# Mutating a nanobody against a cyanobacterial heavy-metal-associated domain

An aspartate, sitting on a helix with lysines nearby, was the most distinctive residue of this site. The target was a heavy-metal-associated domain-containing protein from Cyanobacteriota, and the binder was a 125-residue nanobody. All structures and effects here came from computational prediction, and none was confirmed by experiment.

Target sequence: MPIQLYVPSIICKNCADKVAQAIVNTDPKAAVKIDLETKHVEAETQATELAVRTAIAAIGTQSTKKRLRK

Starting nanobody: QVQLVESGGGSVQAGGSLRLSCAASGQGFTLISAGWFRQAPGKEREGVAALNVVDGKTYYADSVKGRFTVSLDNAKNTVYLQMNSLKPEDTALYYCAALIRLDGGGGLLVYFIYWGQGTQVTVSA

Predicted structure:
């Protein structure tokens, strides 16, 4: 089932790109749709909603290391 | 719509060098990030190196750090992996992967990961 989230920090394409990257880092098979007007994110993924929310929350605060896995 | 084509694989003696290329072709897409993965027989696929196109940051697996360099030629939409000081343990099928954004209109953005077919790298002792 797709995960649906409201992510109010998405204000531009660059913000959306970072969110999509975070989700794909968690699950490289994910497909992501982001609506810039509504700030809604839909992710078709095997990852849990908790894992996805955690990855989004970590944007820009933690690591200079990022890997594309599986 | 979008295709990734790897090239540059082959056989080399330990200590040698190879440069892999991954050309992204198609229309109507924006490249968000790209990376290189590898899979040796009987092992899980692992990430090797990645580049975030938006901020320019690069990432490397510890096993290749200092020996491999990932780079991008924006004009050609081509990602490179320069592999130096190759070891037999680097023998694997190497894949490129890219996170691509498609603009759907009306503020809708759609993101997919695309994968290449793979290019074989074999390092002899």
């Amino acid at each position: 089932m797709p995960i649906q989230l409201y992510v109010p920090s998405i204000i531009c394409k660059n913000c959306a790109d970072k969110v999509a990257q975070a989700i794909v880092n968690t699950d490289p098979k994910a497909a992501v749709k982001i609506d810039l007007e509504t700030k809604h994110v839909e992710a078709e993924t095997q990852a849990t909603e908790l894992a996805v929310r955690t990855a989004i929350a970590a944007i820009g605060t933690q690591s200079t290391k990022k890997r594309l896995r599986k | 719509q979008v295709q990734l084509v790897e090239s540059g694989g082959g056989s080399v003696q330990a200590g040698g060098s190879l440069r892999l290329s991954c050309a992204a072709s198609g229309q109507g897409f924006t490249l968000i990030s790209a990376g290189w993965f590898r899979q040796a027989p009987g092992k899980e696929r692992e990430g090797v190196a990645a580049l975030n196109v938006v901020d320019g940051k690069t990432y490397y697996a510890d096993s290749v750090k200092g020996r491999f360099t990932v780079s991008l030629d924006n004009a050609k939409n081509t990602v490179y992996l320069q592999m130096n000081s190759l070891k037999p343990e680097d023998t694997a099928l190497y894949y490129c992967a890219a996170l691509i954004r498609l603009d759907g209109g009306g503020g809708l953005l759609v993101y997919f990961i695309y994968w290449g077919q793979g290019t074989q790298v074999t390092v002899s002792a």

Numbering runs sequentially along each chain and follows no antibody scheme. That aspartate, target D17, met binder I32, R101 and Y111. CDR3 also ran along the target's strand, making backbone hydrogen bonds to V32, I34 and the following loop residue L36. Binder F37 and Y59 lay against the target's C-terminal region. Each variant was built on the baseline, meaning the best design up to that point.

## 1. V110E/I113R

In CDR3, V110 rested against target K33 and I113 against target V24. With V110E/I113R, predicted binding rose, and this became the baseline.

Both new side chains kept those partners. Binder L99 also reached target V24, while F112 left target A31. A glutamate beside a lysine was a plausible gain, but neither mutation was tested alone.

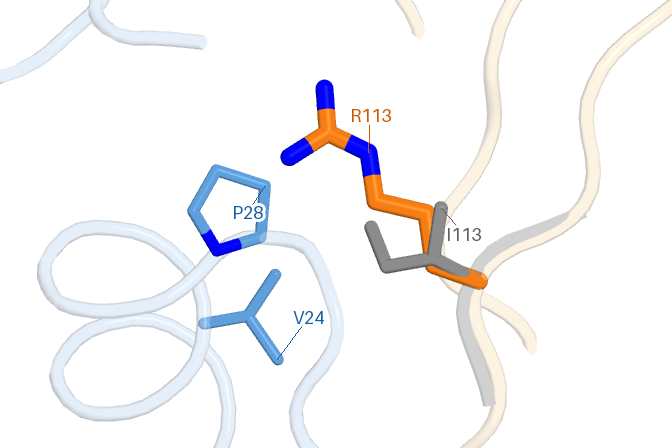
I113R near target V24 and P28, with the old side chain gray, the new one orange and target residues blue. In every panel, a dashed line is a polar contact in that particular model; some don't hold up in repeat predictions, and the text doesn't count them.

## 2. E110W/Y111N

Binder E110 lay against target K33. Y111 hydrogen-bonded to the side chain and backbone of target D17, contacted A20, V32 and I34, and paired its backbone with V32. Modelled affinity for E110W/Y111N fell far below the baseline.

The model could not place this variant reliably. Asparagine is too small to replace a ring bridging helix and strand, which seemed the likely problem, although the bulky tryptophan may have contributed.

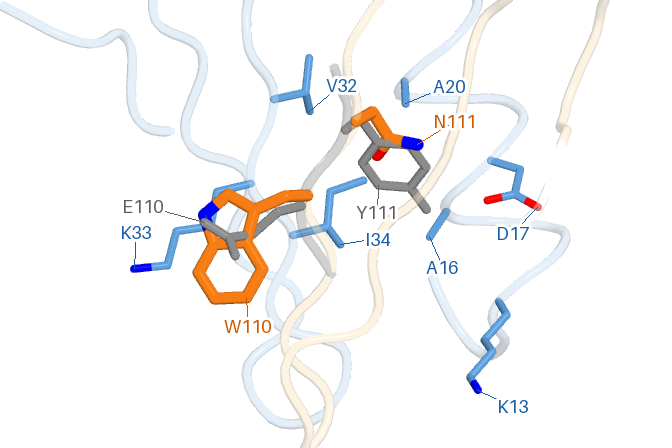
Y111N and E110W with target K13, A16, D17, A20 and V32 to I34.

## 3. L108P/E110V

CDR3 residue L108 only grazed target K33 and I34, and E110 contacted K33. Introducing L108P/E110V loosened predicted binding.

P108 met target D35 and V110 stayed against K33, but binder D103 lost its salt bridge to target K13, and R101 lost packing with K13 and D17. Proline may have distorted the loop, or the glutamate's charge may have been missed.

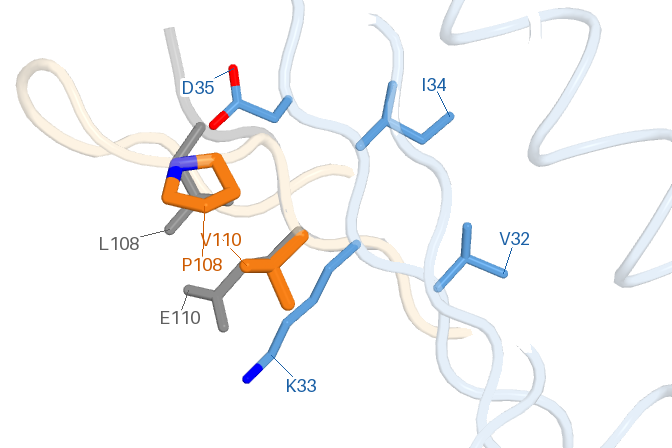
E110V and L108P beside target V32 to D35.

## 4. L109K

L109 in CDR3 leaned on target K13 and L36, with a backbone hydrogen bond to I34. With L109K, predicted binding held steady, and the baseline stayed.

K109 kept the backbone bond and the L36 contact, probably because lysine's long hydrocarbon stem could stand in for leucine. It no longer touched target K13, which also lost contact with binder R101 and D103, at no evident net cost.

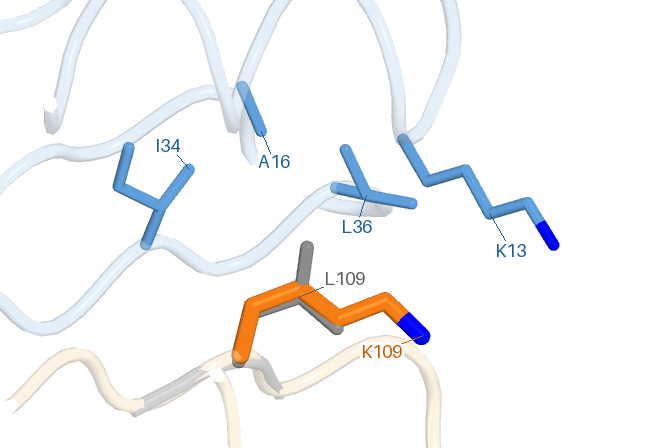
L109K among target K13, A16, I34 and L36.

## 5. S33L/Y59K

S33 in CDR1 hydrogen-bonded to target Q21, and Y59 in CDR2 lay across target T64, R67 and L68. Computed affinity for S33L/Y59K was lower than the baseline's.

L33 merely brushed target N25, and K59 found no stable partner. Leucine has no hydroxyl to offer Q21, and lysine put a positive charge near R67 in place of a broad ring. Either could explain the loss.

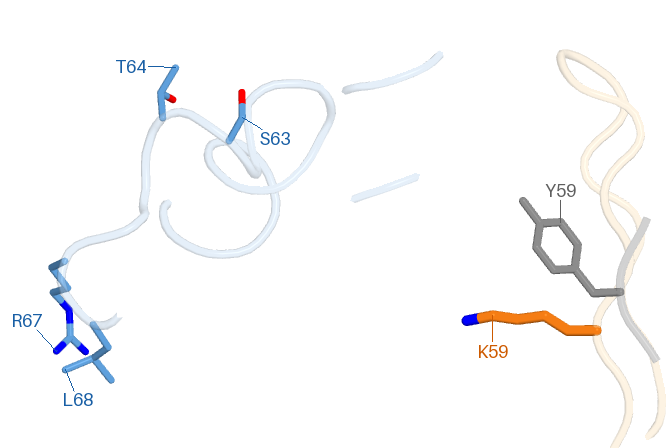
Y59K near target S63, T64, R67 and L68.

## 6. S33L/L108Q

This variant paired the replacement of binder S33, the partner of target Q21, with a change at L108, on the fringe of target K33 and I34. S33L/L108Q weakened modelled binding.

Q108 contacted and hydrogen-bonded to target D35, but L33 had no lasting contact and binder Y59 slipped off target R67. Having appeared in two weaker variants, S33L was the natural suspect, though it was never isolated.

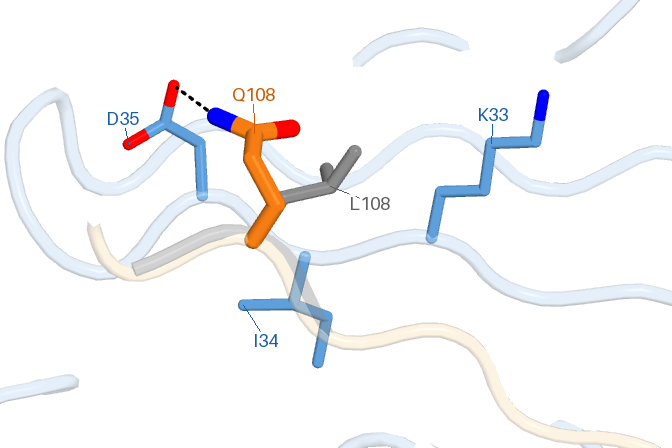
L108Q beside target K33, I34 and D35.

## 7. G104L

G104 in CDR3 had no consistent contact with the target. With G104L, predicted binding rose sharply, and this became the baseline, carrying V110E/I113R with it.

L104 did not engage the target either. Elsewhere, binder L108 gained contact with target D35, and F37 with L68 and R69. Replacing a flexible glycine may have steadied CDR3 in a useful shape, but the contacts did not establish a cause.

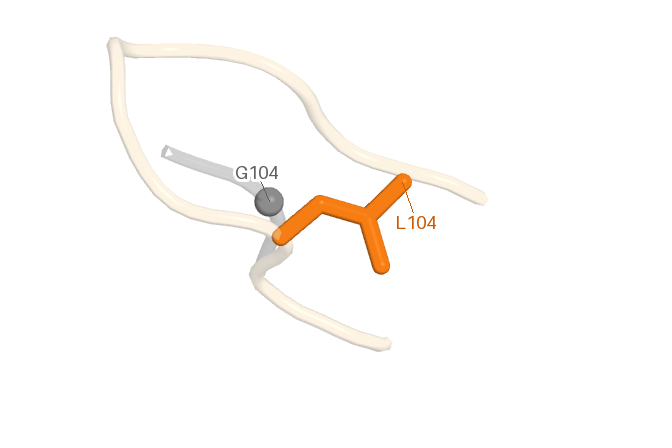
G104L, with no target residue close enough to be drawn.

## 8. V54I

V54 in CDR2 sat just at the reach of target D17 and K18. V54I retained the baseline's predicted affinity and was not carried forward.

The longer isoleucine settled against both residues. Extra hydrocarbon against charged side chains probably offered little to gain.

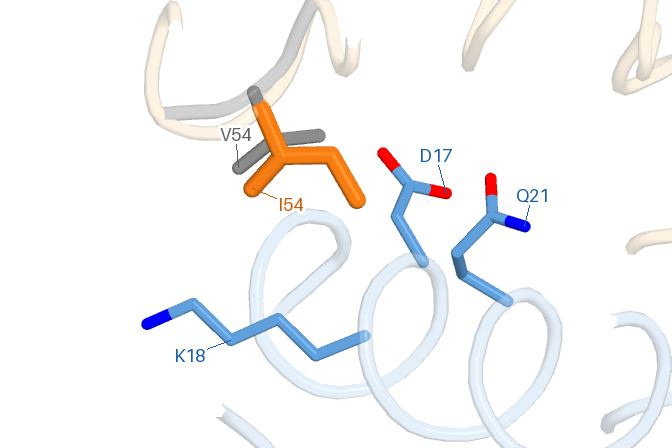
V54I beside target D17, K18 and Q21.

## 9. K57S

K57, also in CDR2, had no regular partner on the target. The K57S mutation greatly loosened predicted binding.

S57 had no partner either. Binder Y59 lost its hydrogen bond to target R67, R45 left K70 and F112 left A31, while a few other contacts formed. The lysine may have supported the loop's shape or the charge balance, but nothing at the position itself explained so large a drop.

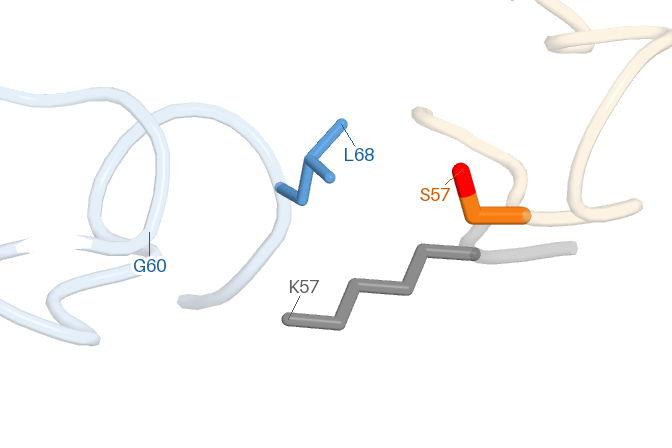
K57S with target G60 and L68.

## 10. V54I/K57S

These CDR2 mutations were then combined, replacing the valine near target D17 and K18 and the lysine that had no direct partner. Predicted binding dropped steeply.

I54 only skimmed target N14 and D17, and S57 remained unengaged. Binder R45 and F112 again lost their partners, and R113 lost a hydrogen bond to the backbone of target R69. The single mutants pointed to K57S as the cause.

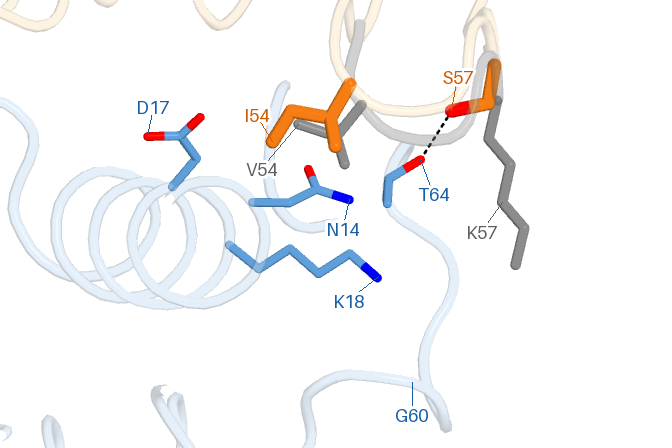
V54I and K57S with target N14, D17, K18, G60 and T64.

## 11. V54I/F112K

Binder V54 bordered target D17 and K18, while F112 in CDR3 rested on target A31. Modelled affinity for V54I/F112K matched the baseline, which stayed in place.

I54 contacted D17 and K18, and K112 only brushed target A30. Binder N52 took over from S33 in hydrogen-bonding to target Q21. Since V54I alone was neutral, the ring at 112 appeared dispensable.

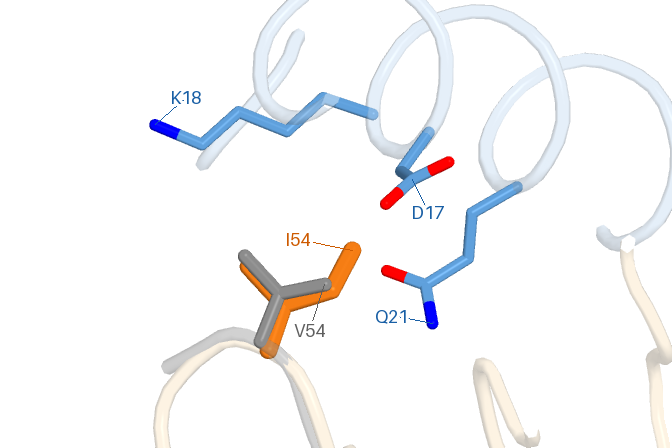
V54I next to target D17, K18 and Q21.

## 12. R113L

R113 in CDR3 touched target P28 and hydrogen-bonded to the backbone of target R69. R113L loosened predicted binding.

L113 contacted target V24 and P28 but could not make that hydrogen bond, and binder W115 lost target K70. Arginine's long reach and polar tip probably helped hold the target's tail, which hydrophobic contact did not make up for.

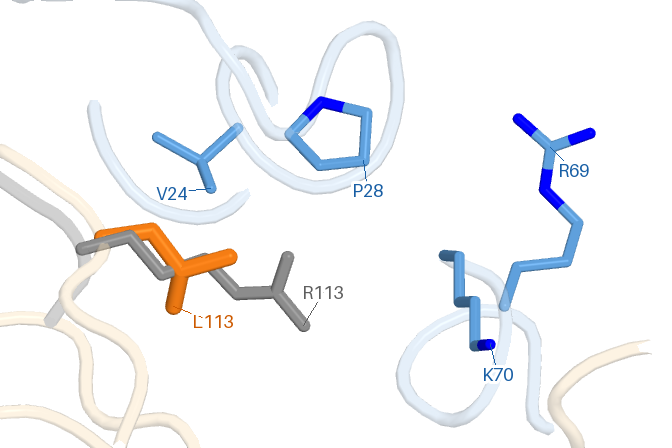
R113L among target V24, P28, R69 and K70.

## 13. E110D/Y111R

In this baseline, binder E110 formed a salt bridge with target K33, and Y111 still spanned target D17, A20, V32 and I34. With E110D/Y111R, predicted binding fell drastically.

No dependable binding arrangement emerged. Arginine could in principle pair with D17, but probably fitted the hydrophobic patch poorly, while aspartate shortened the reach toward K33. Position 111 was never changed without 110, so its role remained an inference.

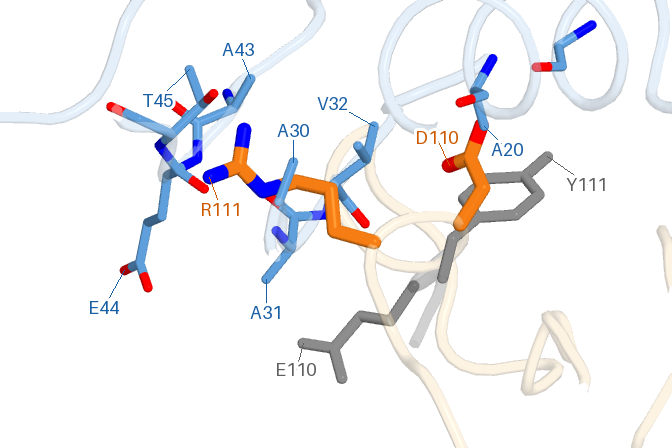
Y111R and E110D laid onto the earlier design's pose, with target A16, A20, A30 to V32 and A43 to T45.

## 14. L31I

L31 in CDR1 made no sustained contact with the target. L31I left computed affinity about the same and was not kept.

I31 also stayed clear, consistent with a mild swap outside the interface. Binder F37 lost target L68 and R69 without an evident penalty, which cautioned against crediting those contacts for the G104L gain.

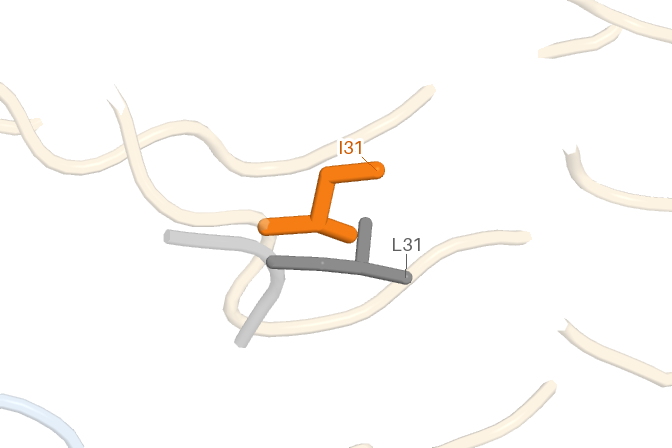
L31I, with no target residue near enough to show.

## 15. L31I/V53A

Neither L31 in CDR1 nor V53 in CDR2 had a steady target partner. Together, L31I/V53A preserved predicted binding, and the baseline stood.

I31 remained unengaged and A53 just reached target Q21. Binder I32 and N52 gained hydrogen bonds to Q21, while R113 lost target P28. The smaller alanine may have let the loops shift, without net benefit.

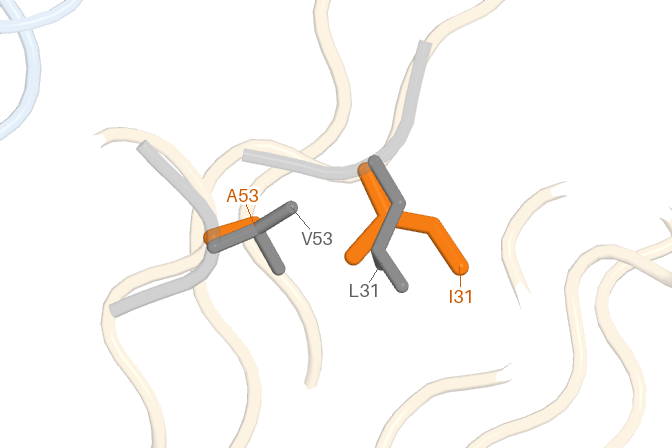
V53A and L31I, with no target residue within drawing range.

## 16. L109V

Binder L109 touched target K13 and L36 and bonded to the backbone of I34. With L109V, modelled binding dropped sharply.

V109 kept the backbone bond, but its side chain met I34 instead of K13 and L36. Binder R101 lost packing with target D17, and R113 lost its bond to R69. Since lysine had been tolerated on an earlier baseline, the position seemed to need length, with short, beta-branched valine unable to reach L36.

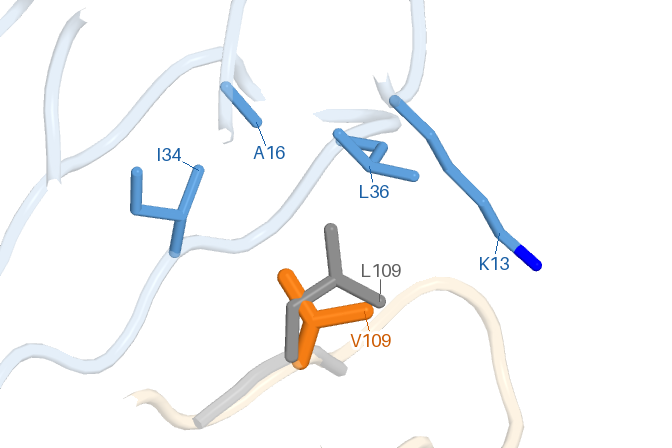
L109V among target K13, A16, I34 and L36.

## 17. R101K

R101 in CDR3 formed a salt bridge with target D17 and lay against target K13 despite their like charges. Predicted affinity for R101K was far below the baseline.

K101 kept the D17 salt bridge but lost K13. Positive charge alone was apparently insufficient, and arginine's longer side chain and flat guanidinium group may have been needed to span both residues.

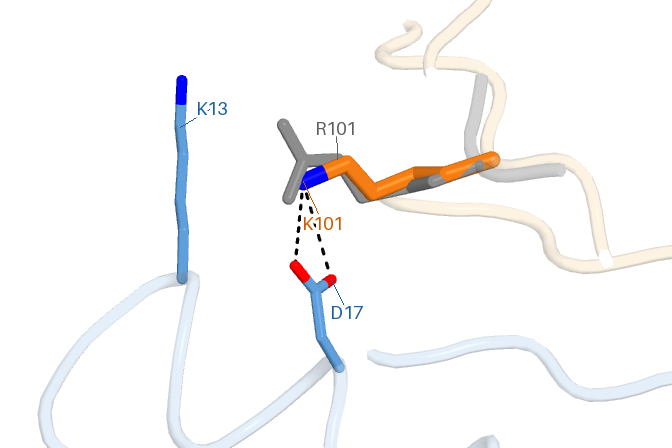
R101K with target K13 and D17.

## 18. Y59L/R101Y

Binder Y59 contacted target T64 and hydrogen-bonded to R67, while R101 spanned target K13 and D17. Y59L/R101Y greatly loosened predicted binding.

L59 lost steady contact, Y101 touched K13 without engaging D17, and binder F37 came away from target L68 to K70. Both mutations removed polar interactions, and their effects could not be separated.

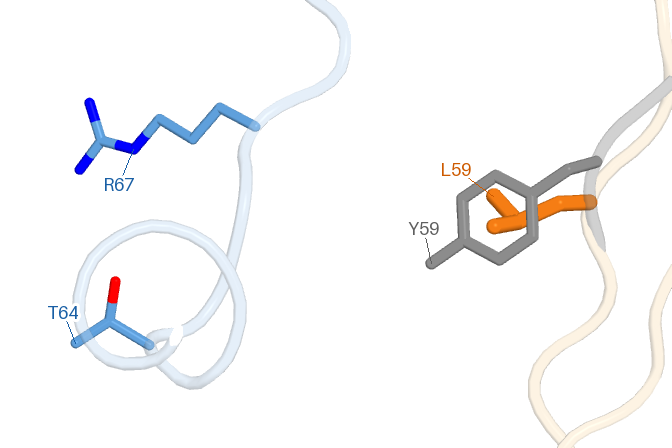
Y59L near target T64 and R67.

## 19. A50G/G106S

A50 in CDR2 lightly touched target R67 and L68, as G106 in CDR3 did target E37. With A50G/G106S, predicted binding fell a long way.

G50 still grazed L68 and S106 grazed E37, but binder F37 lost target L68 and R69, and R45 lost K70. Adding one glycine and removing another may have altered the backbone, though the contacts gave no clear explanation.

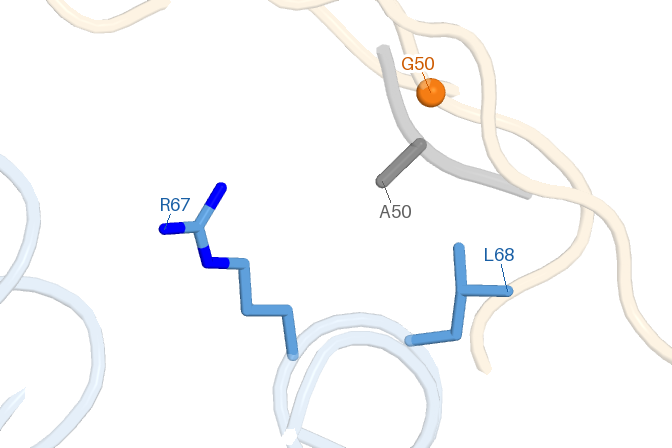
A50G near target R67 and L68.

## What the predictions favor

The best design overall was variant 7, carrying G104L/V110E/I113R, with a confidently modelled interface and much stronger predicted binding than the start.

Final nanobody: QVQLVESGGGSVQAGGSLRLSCAASGQGFTLISAGWFRQAPGKEREGVAALNVVDGKTYYADSVKGRFTVSLDNAKNTVYLQMNSLKPEDTALYYCAALIRLDLGGGLLEYFRYWGQGTQVTVSA

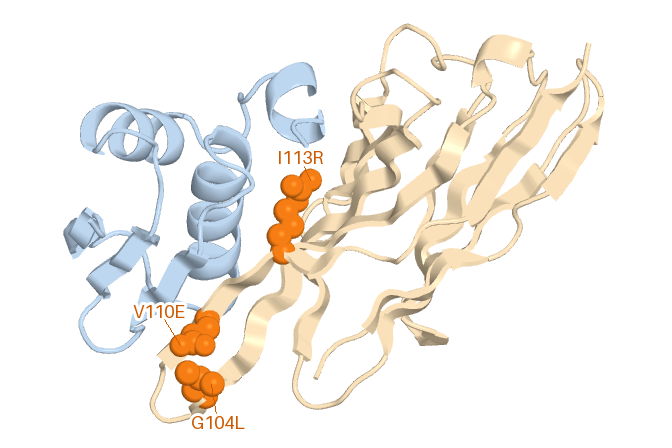
The final complex, target pale blue and binder pale orange, with side chains that differ from the start as orange spheres.

The predictions favored a CDR3 that paired its backbone with the target's strand while reaching across to the helix. That meant tyrosine at binder 111 for target D17, A20, V32 and I34, arginine at 101 for K13 and D17, and a long side chain at 109 for L36. Arginine at 113 suited the backbone of target R69. With less certainty, the predictions also favored glutamate at 110 for target K33, serine at 33 for Q21, and tyrosine at 59 for T64 and R67.

Binder L104 and K57 both mattered greatly without steady target contact, whereas the swaps tried at 31, 53, 54 and 112 changed little. The predictions argued against K57S, R101K, L109V and R113L individually, and against the combinations that replaced Y111, Y59 or S33, or included L108P or A50G/G106S.